Editing an antibody Fv against a Paenibacillus LpdD-like protein

The target is an LpdD-like chaperone-like domain-containing protein from Paenibacillus, possibly a single domain of it. Nothing here is assayed: all structures and effects on binding are predictions.

Target: MSSWKVPEQAIQCRVTAIGRDWLIVLTGGDKESDHHIGAISTIYRDLETEEPQVMTQSIPGHKEHLLTEDMAQEAAQVLNGNITIIAGVHFDHLKKEQIAEVVDASWQVFRSTLYKHLNHN

Starting Fv, numbered sequentially along each chain: VH: QVQLVQSGAEVKKPGSSVKVSCKASGDISSTFAISWVRQAPGQGLEWMGGILPYNGRTNYAPKFQDTVTITADKSTNTVYMEMRSLRSEDTAVYYCASLFFSFEDLEVFEPWGQGTLVTVSS VL: QSALTQPASVSGSPGQSITISCTGTSSEVGNLSFISWYQQHPGKAPKLMIFDVSDRPSGVSNRFSGSKSGNTASLTISGLQVEDEADYYCSSYRLSSYASVFGGGTKLTVL

This is the structural model for those sequences.
Amino acid sequence: MSSWKVPEQAIQCRVTAIGRDWLIVLTGGDKESDHHIGAISTIYRDLETEEPQVMTQSIPGHKEHLLTEDMAQEAAQVLNGNITIIAGVHFDHLKKEQIAEVVDASWQVFRSTLYKHLNHN
Amino acid sequence: QVQLVQSGAEVKKPGSSVKVSCKASGDISSTFAISWVRQAPGQGLEWMGGILPYNGRTNYAPKFQDTVTITADKSTNTVYMEMRSLRSEDTAVYYCASLFFSFEDLEVFEPWGQGTLVTVSS
Amino acid sequence: QSALTQPASVSGSPGQSITISCTGTSSEVGNLSFISWYQQHPGKAPKLMIFDVSDRPSGVSNRFSGSKSGNTASLTISGLQVEDEADYYCSSYRLSSYASVFGGGTKLTVL
């Protein structure tokens, strides 16, 4: 029983600069036409206290906030400005053991995209 | 629901090693993560580390990174925690615990093993 | 120590409601993730009471509820009963590192 792997290019990540701020979109699934958004998180600094704040919205029945909240915080360690992370990961008939591979692949794609962007700056 | 059964109590001398087993009643690969958590007498719960049984990836709390090794054997549905260079302050009950979730539906059950007392004394 | 701070003890009388707090350190404001709550009676393994902030496992009384505001999660027990006397731990789990952290625990005394 060989390990199942997330298919090549099934998870995609894009980092887009919007002036001083950043939009990062992570999507994945069986077909590109079936991708949809499950959660969004924005990290910014409070204007008065200057403490980092995270705002998150999840679509009911979706748990991608478990990714977007942590991804926002990791991105804020290396990017300045307001950062919004959008994620939607949907694989039909995903087996329980395959969830770990989807999570791991999502993080690998996110980090690869983020840090490659910084290195080519 | 997966059930977790741990190996029996151990009495060890300082400087030695212990290896505690945690056997699952079903396919361990279907569990998202297995954690090891200890509790010294009269103290709180302390996370030591964990493993994703499907792919063998591990992570450790910094305090334990040099002395603890967690492994999984899919053929026997068993996770092991080995702790080396034992000291008297390592006397504790050691628990394994599973975590399951999915992105689309949270049917979380979190069975814990019954705990394994490890006593370290000269 | 733990990145999650809980009060050392709380107490209440039968029938009252009580709340136990769980706060991240100032360096982690607004980043509590996948918060769970565990009940532990003496000599027994912990039992999951609440996961993902406010979700309740099957078989857990609806007297137990969870919430989060800012960097503080809360466990509320309504209609307090003698058998609720136990230690309670919050925990956070992160998919970024596959790591957990536990709060220091809160001893609930029912008077």

The Fv sits mainly across two target helices. Heavy-chain F32, F101 and F103 and light-chain L95 cover a hydrophobic patch formed by target L66, L67, I99 and V103. Around it, light-chain D52 and D55 pair with target K63, light-chain R94 with target D70, and heavy-chain R57 with target D104.

The first mutant is heavy-chain R57K+F100Y+L106D. The old residues meet target D104, K96 and K63, respectively. In this binder, the edits are predicted to improve binding, and they are kept. K57 retains the salt bridge, Y100 has no steady contact, and D106 grazes target K96. Heavy-chain D105 gains a backbone hydrogen bond with target G61 and a salt bridge with target K63, so a better-seated CDR-H3 may explain the gain.

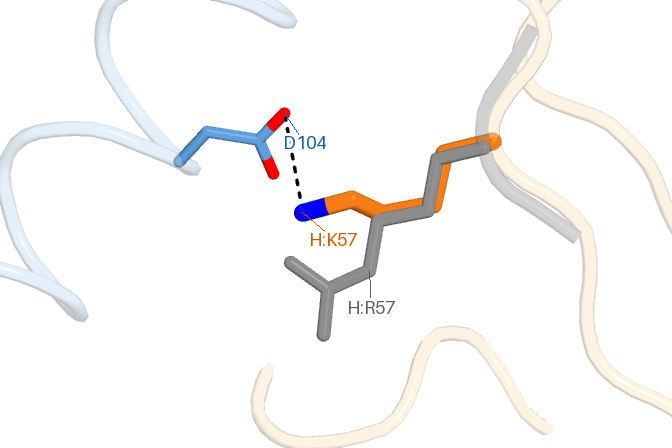
Heavy-chain R57K beside target D104, with the old side chain gray, the new one orange and the target blue. Throughout, dashed lines are the polar contacts of just the one model drawn; the text counts only contacts that most of the models share.

Next, heavy-chain K57R joins light-chain N31I+R94Y+S96I. K57 and R94 pair with target D104 and D70, N31 hydrogen-bonds to the backbone of target V54, and S96 lies against target D70 and W107. Predicted binding deteriorates sharply versus the best design so far, and no reliable pose emerges. The starting design accommodates R57, so the loss of polar light-chain residues is the likelier cause.

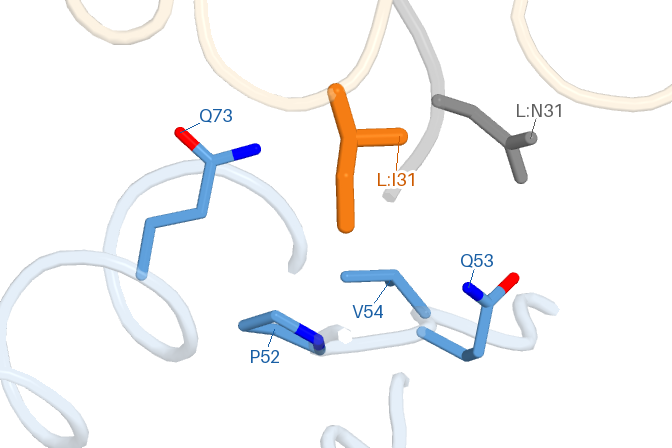
Light-chain N31I near target P52, Q53, V54 and Q73, overlaid on the earlier pose.

Heavy-chain N55H+F103L+D105Y is combined with light-chain S96M. N55 hydrogen-bonds to target E101 and D104, F103 nestles among target L67, V89, I99, V102 and V103, D105 holds target G61 and K63, and S96 touches target W107. Probably, these edits leave the Fv binding much less tightly. Its placement becomes uncertain, perhaps because CDR-H3 gives up an aromatic ring and a salt bridge together.

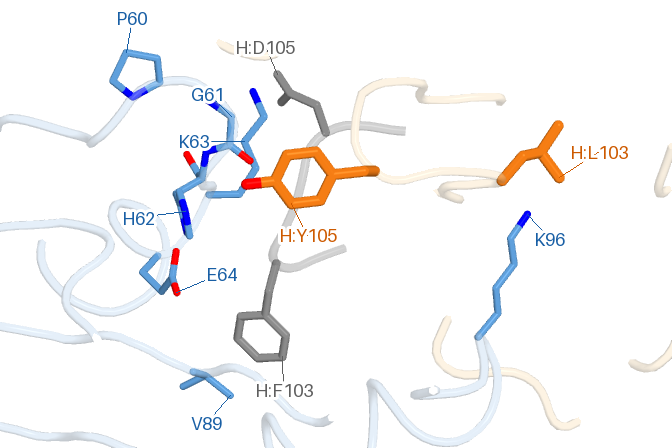
Heavy-chain F103L+D105Y near target G61, K63 and V89, overlaid on the earlier pose.

Heavy-chain Y54E comes with light-chain D55G+R94G. Y54 touches target S2, W4, E97 and E101, while D55 and R94 pair with target K63 and D70. Once introduced, the edits severely impair predicted binding, leaving no trustworthy pose. The glycines cannot form those salt bridges, and E54 would face target glutamates; either could contribute.

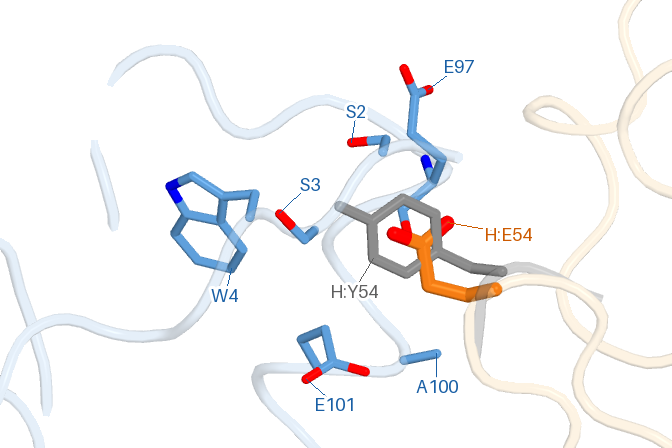
Heavy-chain Y54E near target W4, E97 and E101, overlaid on the earlier pose.

Heavy-chain E107D+F109Y is paired with light-chain N31T+I35L. Only N31 has a steady contact, with the backbone of target V54. Modelled binding improves over the best design so far, and the edits carry forward. None of the new residues steadily touches the target, though heavy-chain Y100 now packs against target K96 and light-chain V29 against target V54. The effect may be indirect, through loop shape.

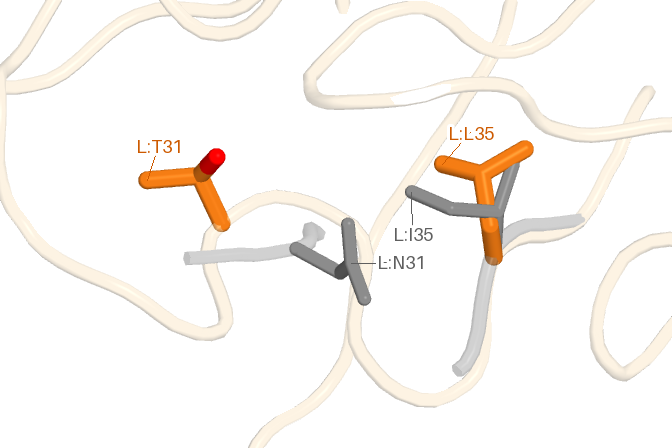
Light-chain N31T+I35L, with the earlier binder overlaid on the new pose and no target residue close enough to draw.

Heavy-chain Y100D+F103V+E104Q+D105N alters CDR-H3, where Y100 touches target K96, F103 fills the hydrophobic patch, E104 hydrogen-bonds to target H90, and D105 pairs with target K63. This mutant probably binds far less tightly, and the model cannot place it confidently. Valine may underfill the space around F103, and asparagine lacks the charge of D105.

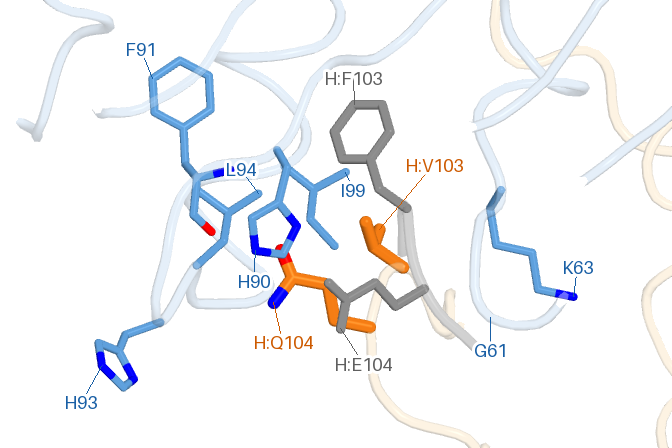
Heavy-chain F103V+E104Q near target G61, K63, H90 and I99.

In heavy-chain F32W+L52I+Y54A+F103Y, both phenylalanines start on the hydrophobic patch, L52 skims target A100 and D104, and Y54 hydrogen-bonds to the backbone of target W4. The edits are expected to impair binding greatly, with no dependable pose. Tryptophan may crowd the patch, Y103 may bury a hydroxyl, and alanine cannot reach as Y54 does. Their effects cannot be separated.

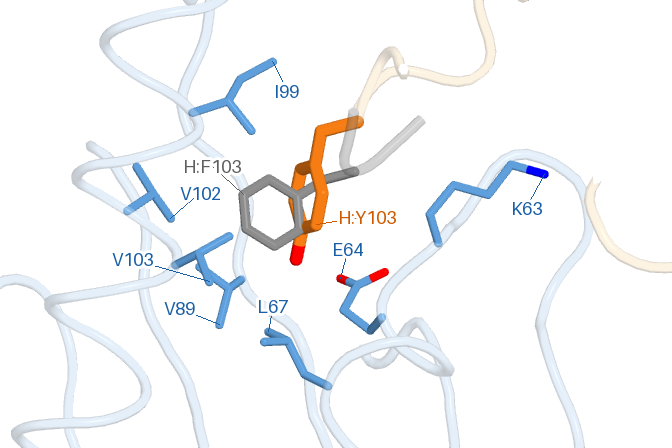
Heavy-chain F103Y among target L67, V89, I99, V102 and V103.

Heavy-chain K57I replaces the lysine that packs and pairs with target D104. Computed binding holds about steady, and the best design so far keeps K57. Isoleucine still packs against target D104, but the salt bridge goes, along with hydrogen bonds to that aspartate from heavy-chain N55 and light-chain Y98. Packing may be enough here, with charge optional.

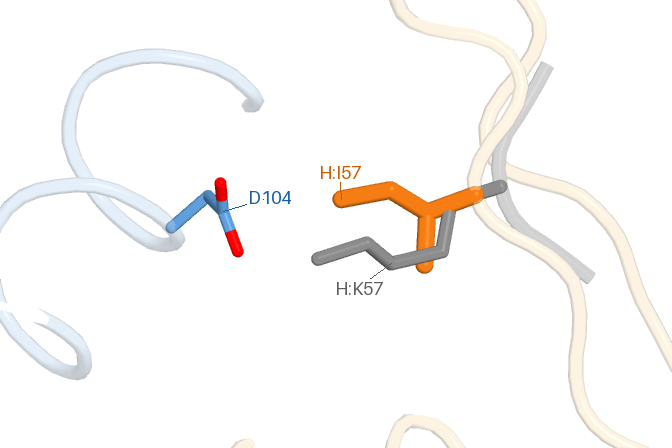
Heavy-chain K57I beside target D104.

Heavy-chain F32L+Y54L accompanies light-chain V29W+Y98K. F32 covers target I99, A100 and V103, Y54 reaches target W4, V29 packs against target I43, P52 and V54, and Y98 meets target V103 and D104. Most likely, the edits leave the Fv binding far more weakly, and no convincing pose is found. Lost aromatic packing or the bulk of W29 could be responsible.

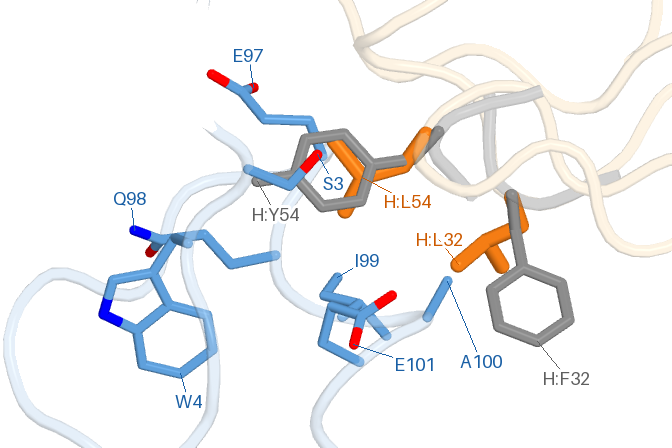
Heavy-chain F32L+Y54L near target W4, E97, I99 and E101, overlaid on the earlier pose.

Heavy-chain S30Y changes a serine that only brushes target K96 and E97. When introduced, it strongly impairs predicted binding. Y30 packs against target E97, while heavy-chain Y54, Y100 and F101 lose their packing on target E97, K96 and V103, respectively. Despite some new contacts elsewhere, the large ring seems to disturb its neighbors.

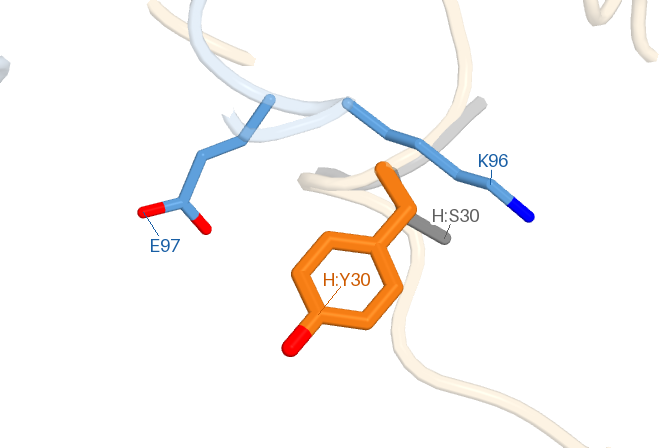
Heavy-chain S30Y beside target K96 and E97.

Heavy-chain S30V is tried with light-chain D52I+L95F+Y98N. S30 skims target K96 and E97, D52 engages target K63 and H65, L95 packs on the patch and bonds through its backbone to target D70 and W107, and Y98 meets target V103 and D104. Predicted binding falls far below the best design so far. V30, I52 and F95 all find packing, but the polar bonds at light-chain 52 and 95 vanish, N98 has no steady contact, and heavy-chain D105 releases target G61 and K63. Packing apparently cannot replace this polar network.

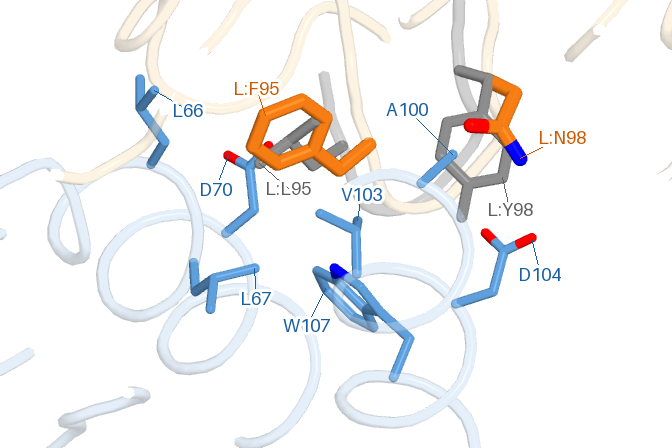
Light-chain L95F+Y98N near target L66, D70, V103, D104 and W107.

Light-chain D55Y replaces an aspartate paired with target K63. It probably leaves the Fv binding less tightly. The tyrosine hardly reaches the lysine, and heavy-chain Y100 loses its contact with target K96. As a lone edit, it suggests that the negative charge here is useful.

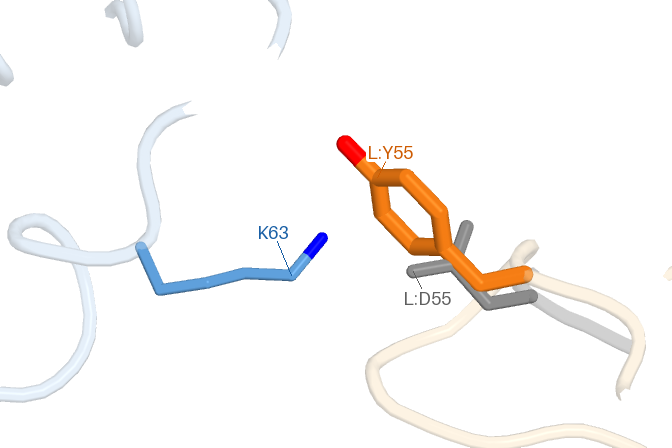
Light-chain D55Y beside target K63.

Heavy-chain N55L replaces an asparagine hydrogen-bonded to target E101 and D104. Introduced alone, it is predicted to improve binding and is kept. Leucine packs against target A100, E101 and D104. Even an acidic helix face offers nonpolar carbons, and covering them may be worth more than hydrogen bonds that compete with water.

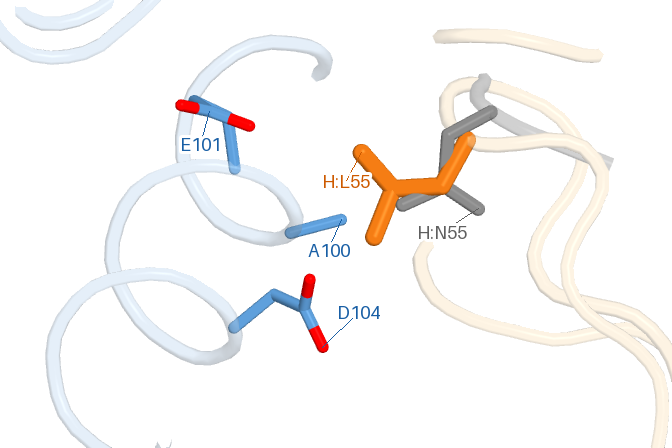
Heavy-chain N55L beside target A100, E101 and D104.

Heavy-chain Y54W changes the tyrosine that packs against target S2, E97 and E101 and bonds to the backbone of target W4. Modelled binding deteriorates versus the best design so far. Tryptophan keeps only the contact with target E97, and light-chain L95 loses its bond to target W107. The site appears to suit tyrosine's shape and hydroxyl better than a larger ring.

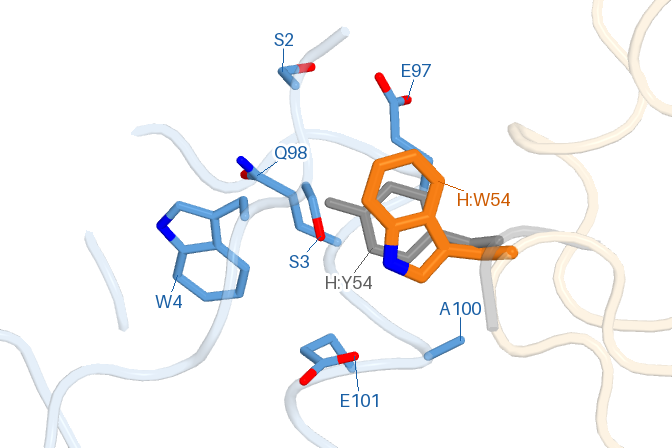
Heavy-chain Y54W near target S2, W4, E97 and E101.

Heavy-chain L55N+F103L+Y109F is joined by light-chain L35I. L55 lies against target A100, E101 and D104, F103 fills the patch, and Y109 and L35 have no steady contacts. Probably, this mutant binds much less tightly; no credible pose remains. The other edits restore residues found in earlier well-placed designs, making F103L the main suspect.

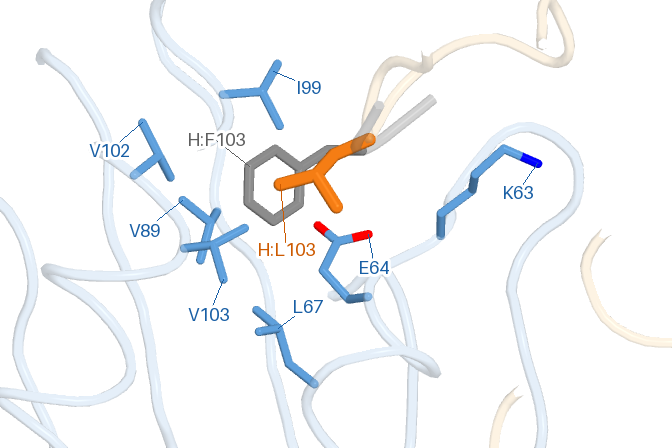
Heavy-chain F103L among target L67, V89, I99, V102 and V103.

The best design overall carries heavy-chain N55L+R57K+F100Y+L106D+E107D+F109Y and light-chain N31T+I35L. It has a confident modelled interface and is predicted to bind far better than the start.

Final Fv: VH: QVQLVQSGAEVKKPGSSVKVSCKASGDISSTFAISWVRQAPGQGLEWMGGILPYLGKTNYAPKFQDTVTITADKSTNTVYMEMRSLRSEDTAVYYCASLYFSFEDDDVYEPWGQGTLVTVSS VL: QSALTQPASVSGSPGQSITISCTGTSSEVGTLSFLSWYQQHPGKAPKLMIFDVSDRPSGVSNRFSGSKSGNTASLTISGLQVEDEADYYCSSYRLSSYASVFGGGTKLTVL

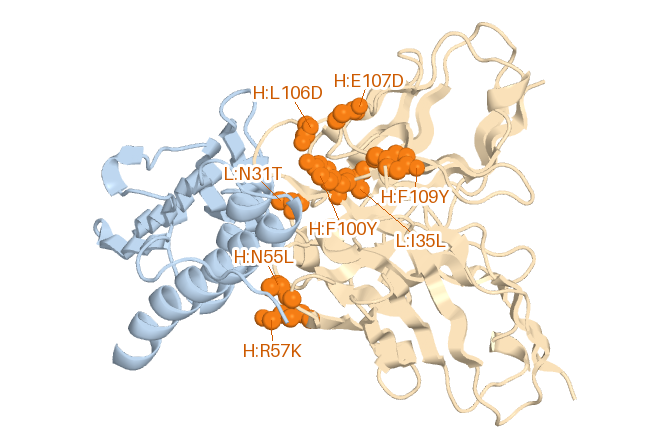
The final complex, with the target pale blue, the binder pale orange and the changed side chains as orange spheres.

For this target, the predictions favor a hydrophobic center of heavy-chain F32, F101 and F103 and light-chain L95 over target L66, L67, I99 and V103. Every mutant that replaces F103 loses its pose, although that edit is never made alone. They also favor acids around target K63, at light-chain 52 and 55 and heavy-chain 105, with only light-chain 55 tested singly. Along the target helix from E97 to D104, the model prefers heavy-chain tyrosine at 54 and leucine at 55, and accepts lysine or isoleucine at 57. It argues against a bulky ring at heavy-chain 30, tryptophan at heavy-chain 54, and trading away the charges that surround target K63.